Recognition of a Nocardia DUF732 protein by a nanobody

The starting design is a nanobody modelled against a largely helical surface of a DUF732 domain-containing protein from Nocardia. Every structure and every effect on binding described here comes from computation rather than experiment.

Target: EAPERPQPVPTEAVPPADTSGLSAKDKRFLDELAKQGITPSTPDIALSIGAYVCQGTAAGASDQDLMTFVNAMAGSDPSFDPSKMPVEKAGQIYITTARATYCQ

Starting nanobody: QVKLEESGGGLVQAGRSLRLSCAASEHISSLAPAGWFRQAPGKERESVAVIQVELDLISYADSVKGRFTISRDNAKKTLYLQMNSLKPEDTAVYYCAAPSRSNLGKVSWGQGTQVTVSS

Predicted structure:
Amino acid sequence: EAPERPQPVPTEAVPPADTSGLSAKDKRFLDELAKQGITPSTPDIALSIGAYVCQGTAAGASDQDLMTFVNAMAGSDPSFDPSKMPVEKAGQIYITTARATYCQ
Amino acid sequence: QVKLEESGGGLVQAGRSLRLSCAASEHISSLAPAGWFRQAPGKERESVAVIQVELDLISYADSVKGRFTISRDNAKKTLYLQMNSLKPEDTAVYYCAAPSRSNLGKVSWGQGTQVTVSS
């Protein structure tokens, strides 16, 4: 049975067609993030952010409450470039995308 | 709501170390992130370090990597920030933040502890 968390996927040199260790839900979330301009340095960091969003959403957290830690995690990703996208925009994309895909 | 109380701040010379503590009134969930943030005069609050134990996630601001270490002690319900090789640029009010027990996404903040690093 597949593990709860995804297997690492190299993000810089490997096409997204590598499906080993990632669930369909994981891939959908990562693909949608990529469409929105977010390419996390590893799948693990994105999936960690997604899990936090889903837990907070189930508990009734506001977007503002979620954004404090979502922004901190997204902005600390080595692949994040604040000159290309404000961290607040990246945080909102994570929240919206997780709710639409990963939390389903 | 979890109540958070920071301690360990003070005035220190550059190159020295401080250890900040954040005592929580209840258990901080291992499934949610918790962390340290700081705000220098005239600047926006910025993240310093975040830990989420269940997913083995630790993040640091680039400016503190290799110098600061976040950790937690579940038995003492305490979050720590070890700050080594302090620089004047680290001068700020340091806040801990952690989720509410009843609402894991809702963030509680401490009152802050002042860290001042003299050259």
């Amino acid at each position: 049975e597949a593990p709860e968390r995804p297997q690492p996927v190299p993000t810089e040199a490997v096409p997204p067609a590598d499906t080993s260790g990632l669930s369909a839900k994981d891939k959908r979330f990562l693909d949608e993030l990529a469409k929105q301009g977010i390419t996390p340095s590893t799948p693990d960091i994105a999936l960690s952010i997604g899990a936090y969003v889903c837990q907070g959403t189930a508990a009734g957290a506001s977007d503002q409450d979620l954004m404090t830690f979502v922004n901190a995690m997204a902005g600390s990703d080595p692949s994040f470039d604040p000159s290309k996208m404000p961290v607040e925009k990246a945080g909102q994309i994570y929240i919206t995308t997780a709710r639409a895909t990963y939390c389903q | 709501q979890v109540k958070l109380e920071e301690s360990g701040g003070g005035l220190v010379q550059a190159g020295r170390s401080l250890r900040l503590s954040c005592a929580a009134s209840e258990h901080i969930s291992s499934l949610a992130p918790a962390g340290w943030f700081r705000q220098a005069p005239g600047k926006e609050r910025e993240s310093v370090a975040v830990i989420q134990v269940e997913l083995d996630l630790i993040s640091y601001a680039d400016s503190v990597k290799g110098r600061f270490t976040i950790s937690r002690d579940n038995a003492k319900k305490t979050l720590y920030l070890q700050m080594n090789s302090l620089k004047p640029e680290d001068t700020a009010v340091y806040y801990c933040a952690a989720p509410s027990r009843s609402n894991l996404g809702k963030v509680s903040w401490g009152q802050g502890t002042q860290v001042t690093v003299s050259s």

Both chains are numbered sequentially, without an antibody numbering scheme. Five nanobody side chains gather around target F69: P33 in CDR1, framework F37, V50 in CDR2, and A97 and V107 in CDR3. P33 also meets target Y52, while the framework, through F37, S47 and W109, covers target T68 and A72. Farther out, nanobody L55, L57 and N103 rest on target S48, M73 and A59, respectively.

Variant 1. Two CDR3 mutations, P to V at position 99 and R to F at position 101, improve predicted binding. Neither original residue holds a steady contact. V99 now lies against target Y52 and F69, and F101 spreads over target Y52, Q55, G56 and A59. Both plausibly bury exposed target surface, though their contributions cannot be separated. This becomes the working design.

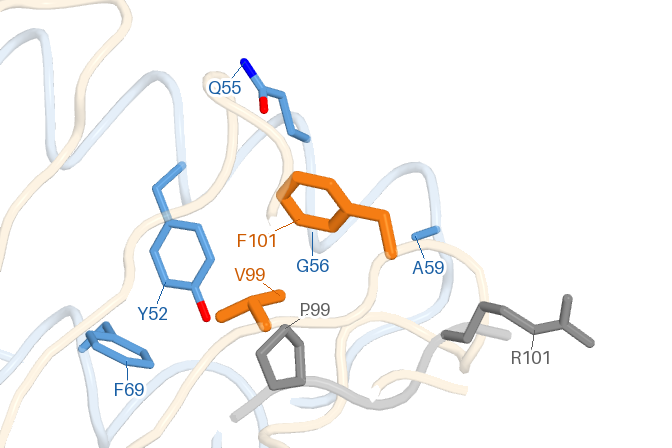
P to V at 99 and R to F at 101 beside target Y52, Q55 and F69, with old side chains gray, new ones orange and the target blue. Throughout, dashed lines are the polar contacts of just the one model drawn; a bond that most other predictions lack is treated as absent in the text.

Variant 2. Combining G to D at position 35, L to Q at 57 and F to L at 101 is predicted to be very harmful. Previously, G35 grazes target F69, L57 rests on target S48, and F101 covers the patch around target Y52. The variant has no reliable placement, so no single cause emerges, and it is dropped.

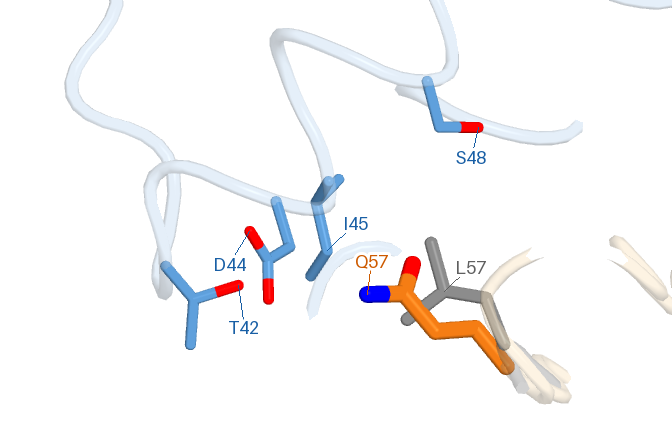
L to Q at 57, with target D44, I45 and S48.

Variant 3. With V to I at position 107, predicted binding is essentially unchanged. Isoleucine keeps valine's contacts with target T68 and F69 and adds packing and a backbone hydrogen bond to target D65. Nanobody L57 reaches target I45, but A97 leaves target F69, perhaps offsetting the gains. Valine stays.

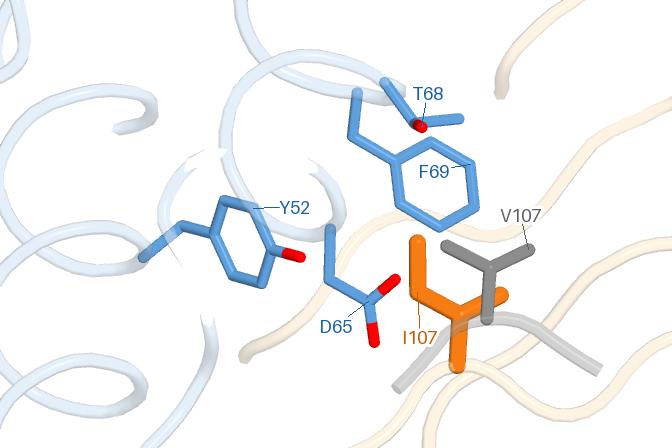
V to I at 107, with target D65, T68 and F69.

Variant 4. P to G at position 33, with G to S at 105, gives a much poorer predicted binder. Proline's ring lies against target Y52 and F69, whereas glycine only brushes F69. Position 105 remains marginal, near target D65. Lost nonpolar packing at 33 is a likely cause, and neither mutation is kept.

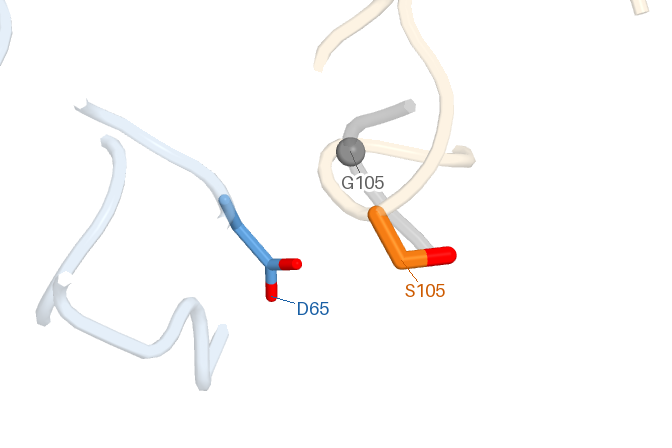
G to S at 105 near target D65, with the old binder laid onto the new pose.

Variant 5. V to T at position 99 and L to V at 104 together reduce predicted binding. Threonine is shaped like valine but loses the contacts with target Y52 and F69, perhaps because its hydroxyl suits aromatic surroundings less well than a methyl does. Position 104 makes only glancing contact either way. The pair is dropped.

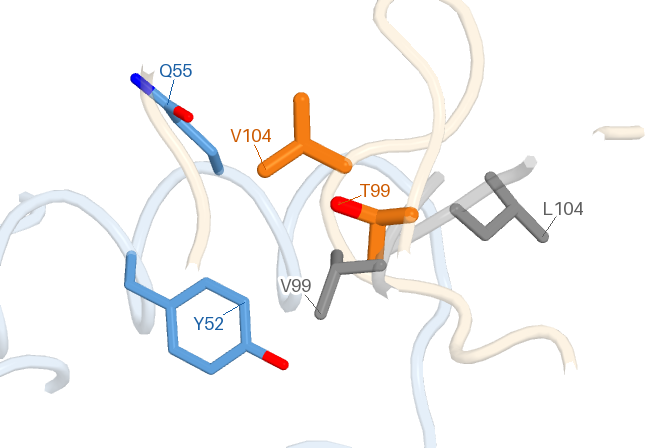
V to T at 99 and L to V at 104 near target Y52 and Q55, with the old binder laid onto the new pose.

Variant 6. A to P at position 34 is computed to be strongly unfavorable. Both residues merely skim target F69. Nanobody L55 loses target S48, while P33 and S59 gain target M73 and S76. These contacts do not explain so large an effect, though proline may strain the CDR1 backbone. Alanine stays.

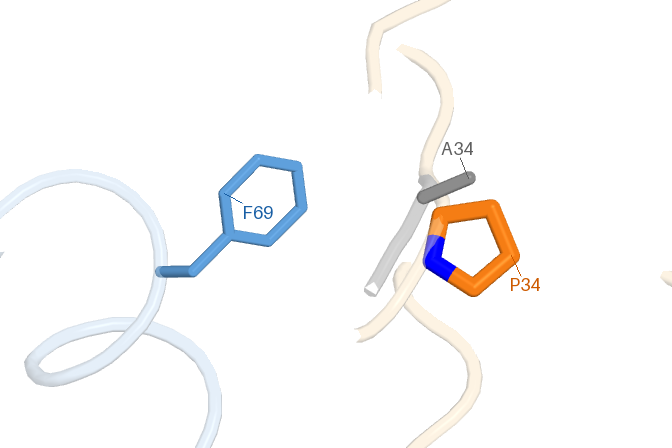
A to P at 34, with target F69.

Variant 7. Under V to Y at position 99 and K to R at 106, predicted binding is greatly reduced. In the working design, V99 sits against target Y52 and F69, and K106 forms a salt bridge with target D65. The variant finds no dependable pose and is discarded. Tyrosine may be too bulky for valine's space.

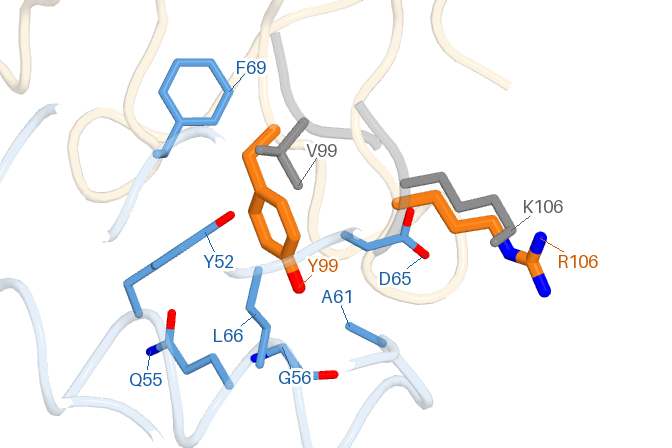
V to Y at 99 and K to R at 106, with target Y52, D65 and F69.

Variant 8. G to R at position 35 is, by itself, predicted to be very harmful. Glycine lies just within reach of target F69, and with arginine no reliable complex is modelled. A long, charged side chain probably cannot fit this nonpolar center. Glycine stays.

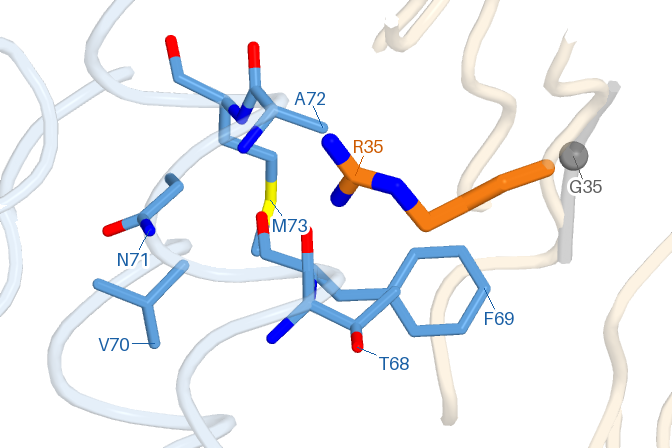
G to R at 35 near target F69, A72 and M73, with the variant laid onto the earlier pose.

Variant 9. P to I at position 33, L to F at 57 and K to R at 106 yield a better predicted binder. I33 keeps target Y52 and F69 and adds M73, while F57 extends from target S48 to D44 and I45. Nanobody Q52 gains a hydrogen bond to the target S48 backbone. Broader packing apparently outweighs the loss of the salt bridge at 106 and of V99's contact with target Y52. All three mutations are carried forward.

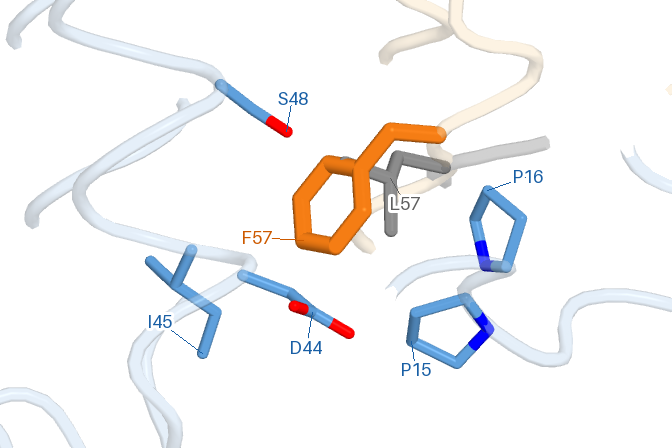
L to F at 57, with target D44, I45 and S48.

Variant 10. A to E at position 34, with F to R at 101, is computed to be unfavorable. Position 34 still only skims target F69. F101 by now just grazes target Q55, and arginine holds no steady contact. These small differences leave the result unexplained, though a charge near the nonpolar center may be costly. Neither mutation is retained.

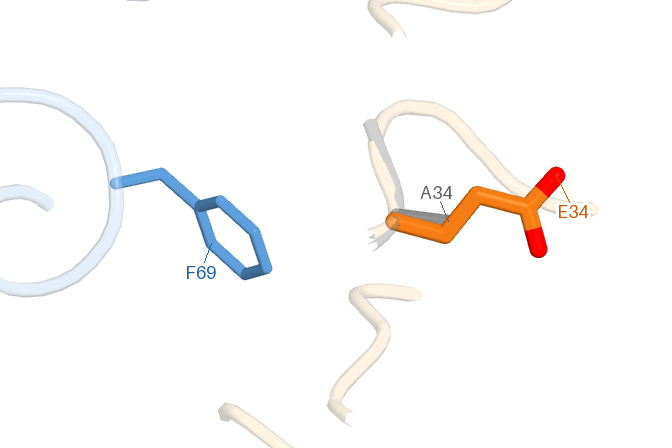
A to E at 34, with target F69.

Variant 11. V to I at position 99 greatly reduces predicted binding. Isoleucine touches target Y52 as well as valine's partner, F69, but nanobody A97 loses its own contact with that ring. One extra carbon seems enough to disturb a tight fit, so valine stays.

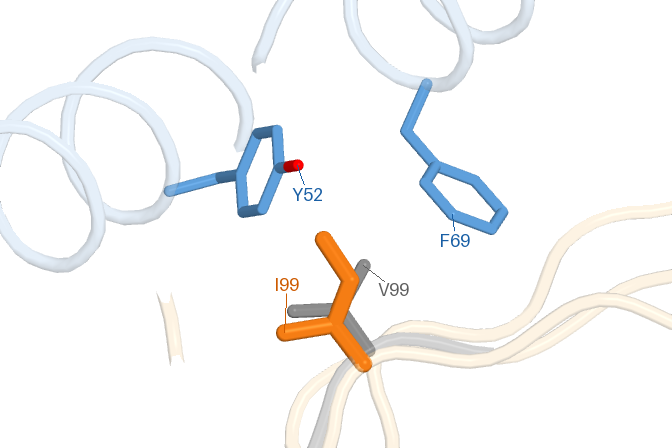
V to I at 99, with target Y52 and F69.

Variant 12. A to S at position 34, D to S at 56 and F to Y at 57 make a much poorer predicted binder. Contacts at 34 and 56 remain minimal or absent. The pose shifts, and Y57 keeps target I45 but gives up D44 and S48, forming a hydrogen bond to the target S76 backbone. That bond may come at the expense of better packing. The set is dropped.

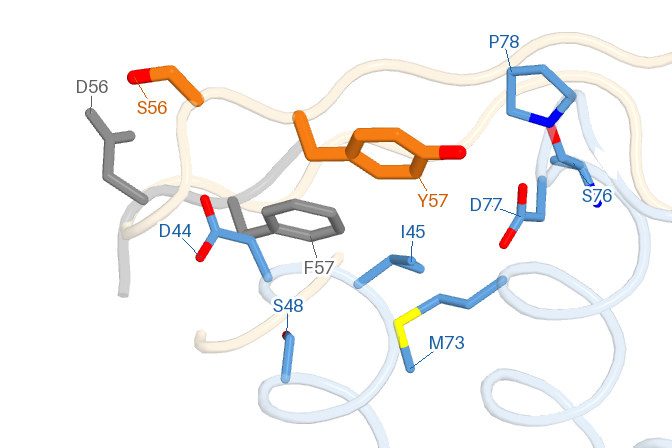
F to Y at 57 and D to S at 56, with target I45, S48 and S76.

Variant 13. G to R at position 105 is predicted to be helpful. Glycine only brushes target A61 and D65, whereas arginine lies along the target loop at G60 and A61. At this edge, its long chain can presumably pack while the charge stays solvated. R105 joins the working design.

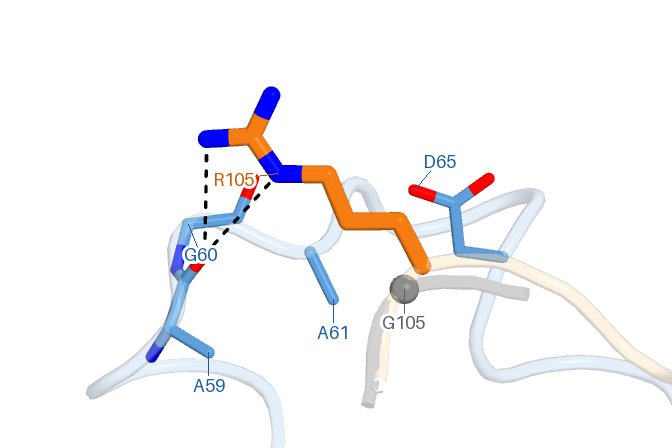
G to R at 105, with target A59, G60, A61 and D65.

Variant 14. With G to S at position 35, S to D at 59 and L to V at 104, predicted binding is sharply reduced. Beforehand, G35 grazes target F69, S59 skims target M73 and S76, and L104 rests on target A59. The variant has no reliable pose and is dropped. Every replacement of G35 shares this result, suggesting that even a small side chain is unwelcome there.

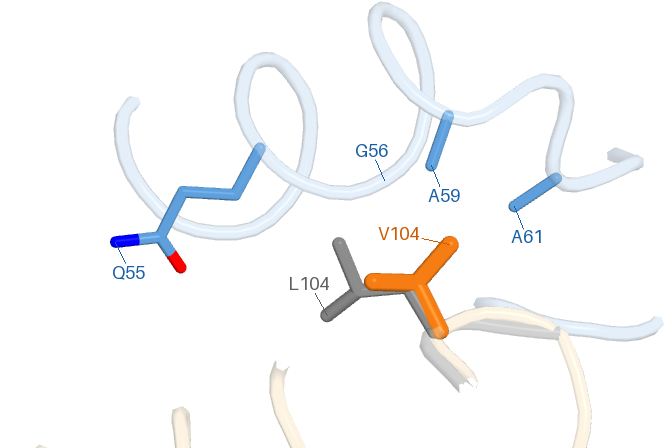
L to V at 104 near target Q55 and A59, with the variant laid onto the earlier pose.

Variant 15. L to E at position 55, paired with V to I at 99, is computed to be strongly unfavorable. Glutamate gives up leucine's packing on target S48, and nanobody E54 loses its hydrogen bond to target Q55. I99 again adds target Y52 while A97 leaves target F69. Since I99 alone is predicted to be very harmful, the role of E55 is uncertain. Both are discarded.

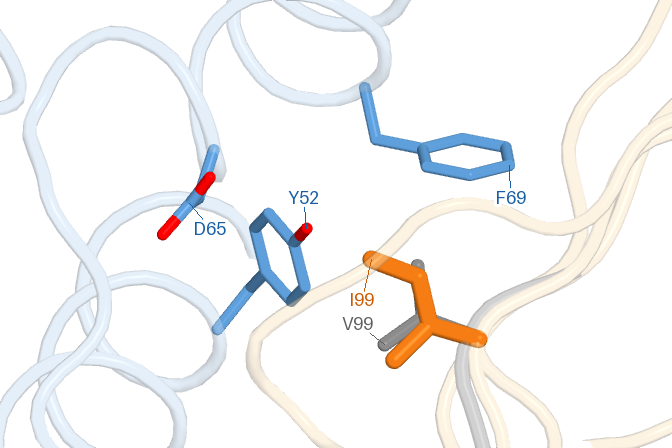
V to I at 99, with target Y52, D65 and F69.

Variant 16. E to D at position 54 and L to P at 55 improve predicted binding. Position 54 still bonds to target Q55, now through a backbone hydrogen bond, and proline adds target A51 to leucine's contact with S48. Nanobody K65 gains a hydrogen bond to the target S76 backbone. The pair may settle CDR2 against the helix, and both are kept.

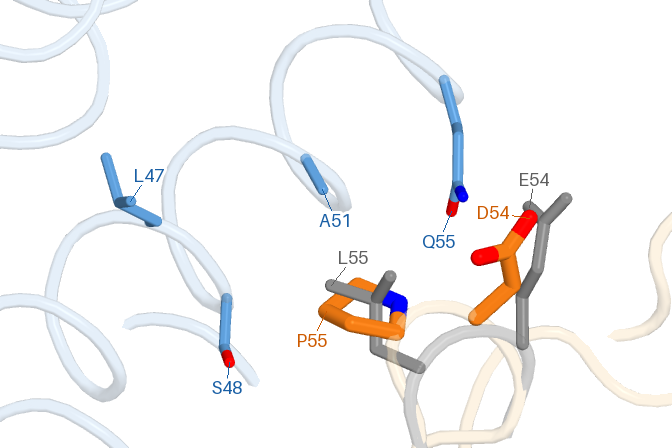
E to D at 54 and L to P at 55, with target S48, A51 and Q55.

Variant 17. I to Y at position 33, with D to A at 54, is predicted to be very harmful. Tyrosine keeps isoleucine's three partners and adds a hydrogen bond to the target S48 backbone. However, A54 loses target Q55, P55 leaves target S48 and A51, and F57 leaves target D44. Either the bulkier ring or the missing aspartate could unseat CDR2. Neither is kept.

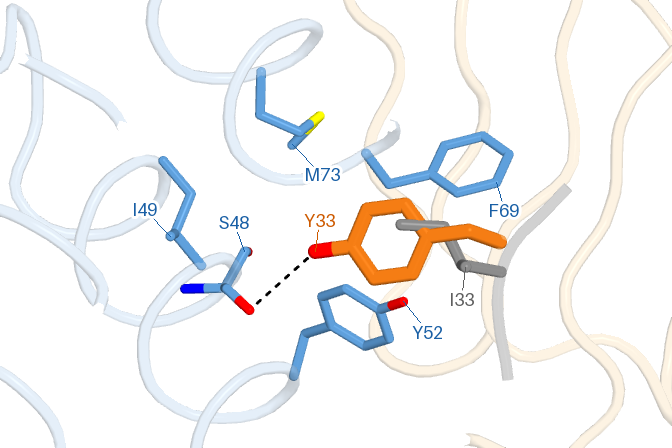
I to Y at 33, with target S48, Y52, F69 and M73.

The best design is variant 16, a far better predicted binder than the start, with a confidently modelled interface. It carries I33, D54, P55, F57, V99, F101, R105 and K106's replacement, R106.

Final nanobody: QVKLEESGGGLVQAGRSLRLSCAASEHISSLAIAGWFRQAPGKERESVAVIQVDPDFISYADSVKGRFTISRDNAKKTLYLQMNSLKPEDTAVYYCAAVSFSNLRRVSWGQGTQVTVSS

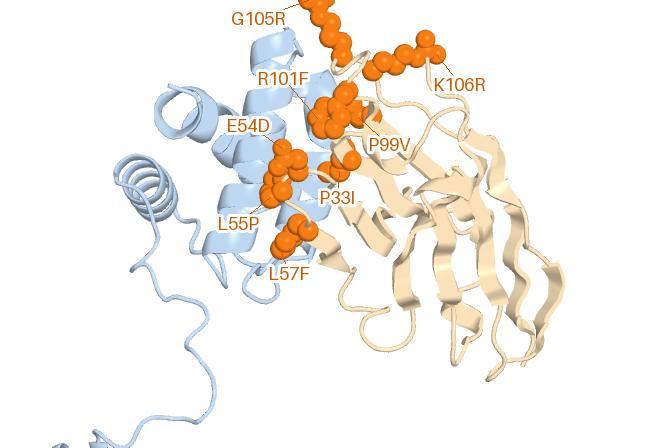
The final complex, with the target pale blue, the nanobody pale orange and the mutated side chains as orange spheres.

The predictions favor a closely fitted nonpolar center around target F69, built from nanobody I33, F37, V50, A97 and V99, with S47 and W109 covering target A72 and T68. Position 33 does best with a medium-sized aliphatic side chain and position 99 with valine, while G35 and A34 are best left alone. In CDR2, the favored combination is D54 bonding to target Q55, compact P55 on target S48 and A51, and an aromatic ring without a hydroxyl at 57 over target D44, I45 and S48. At the CDR3 edge, L104 covers target Q55 and A59, and a long arginine at 105 follows the target loop and hydrogen-bonds to the A59 backbone. The predictions argue against extra bulk or charge in the center, proline at 34, and new hydrogen bonds that come at the cost of existing packing.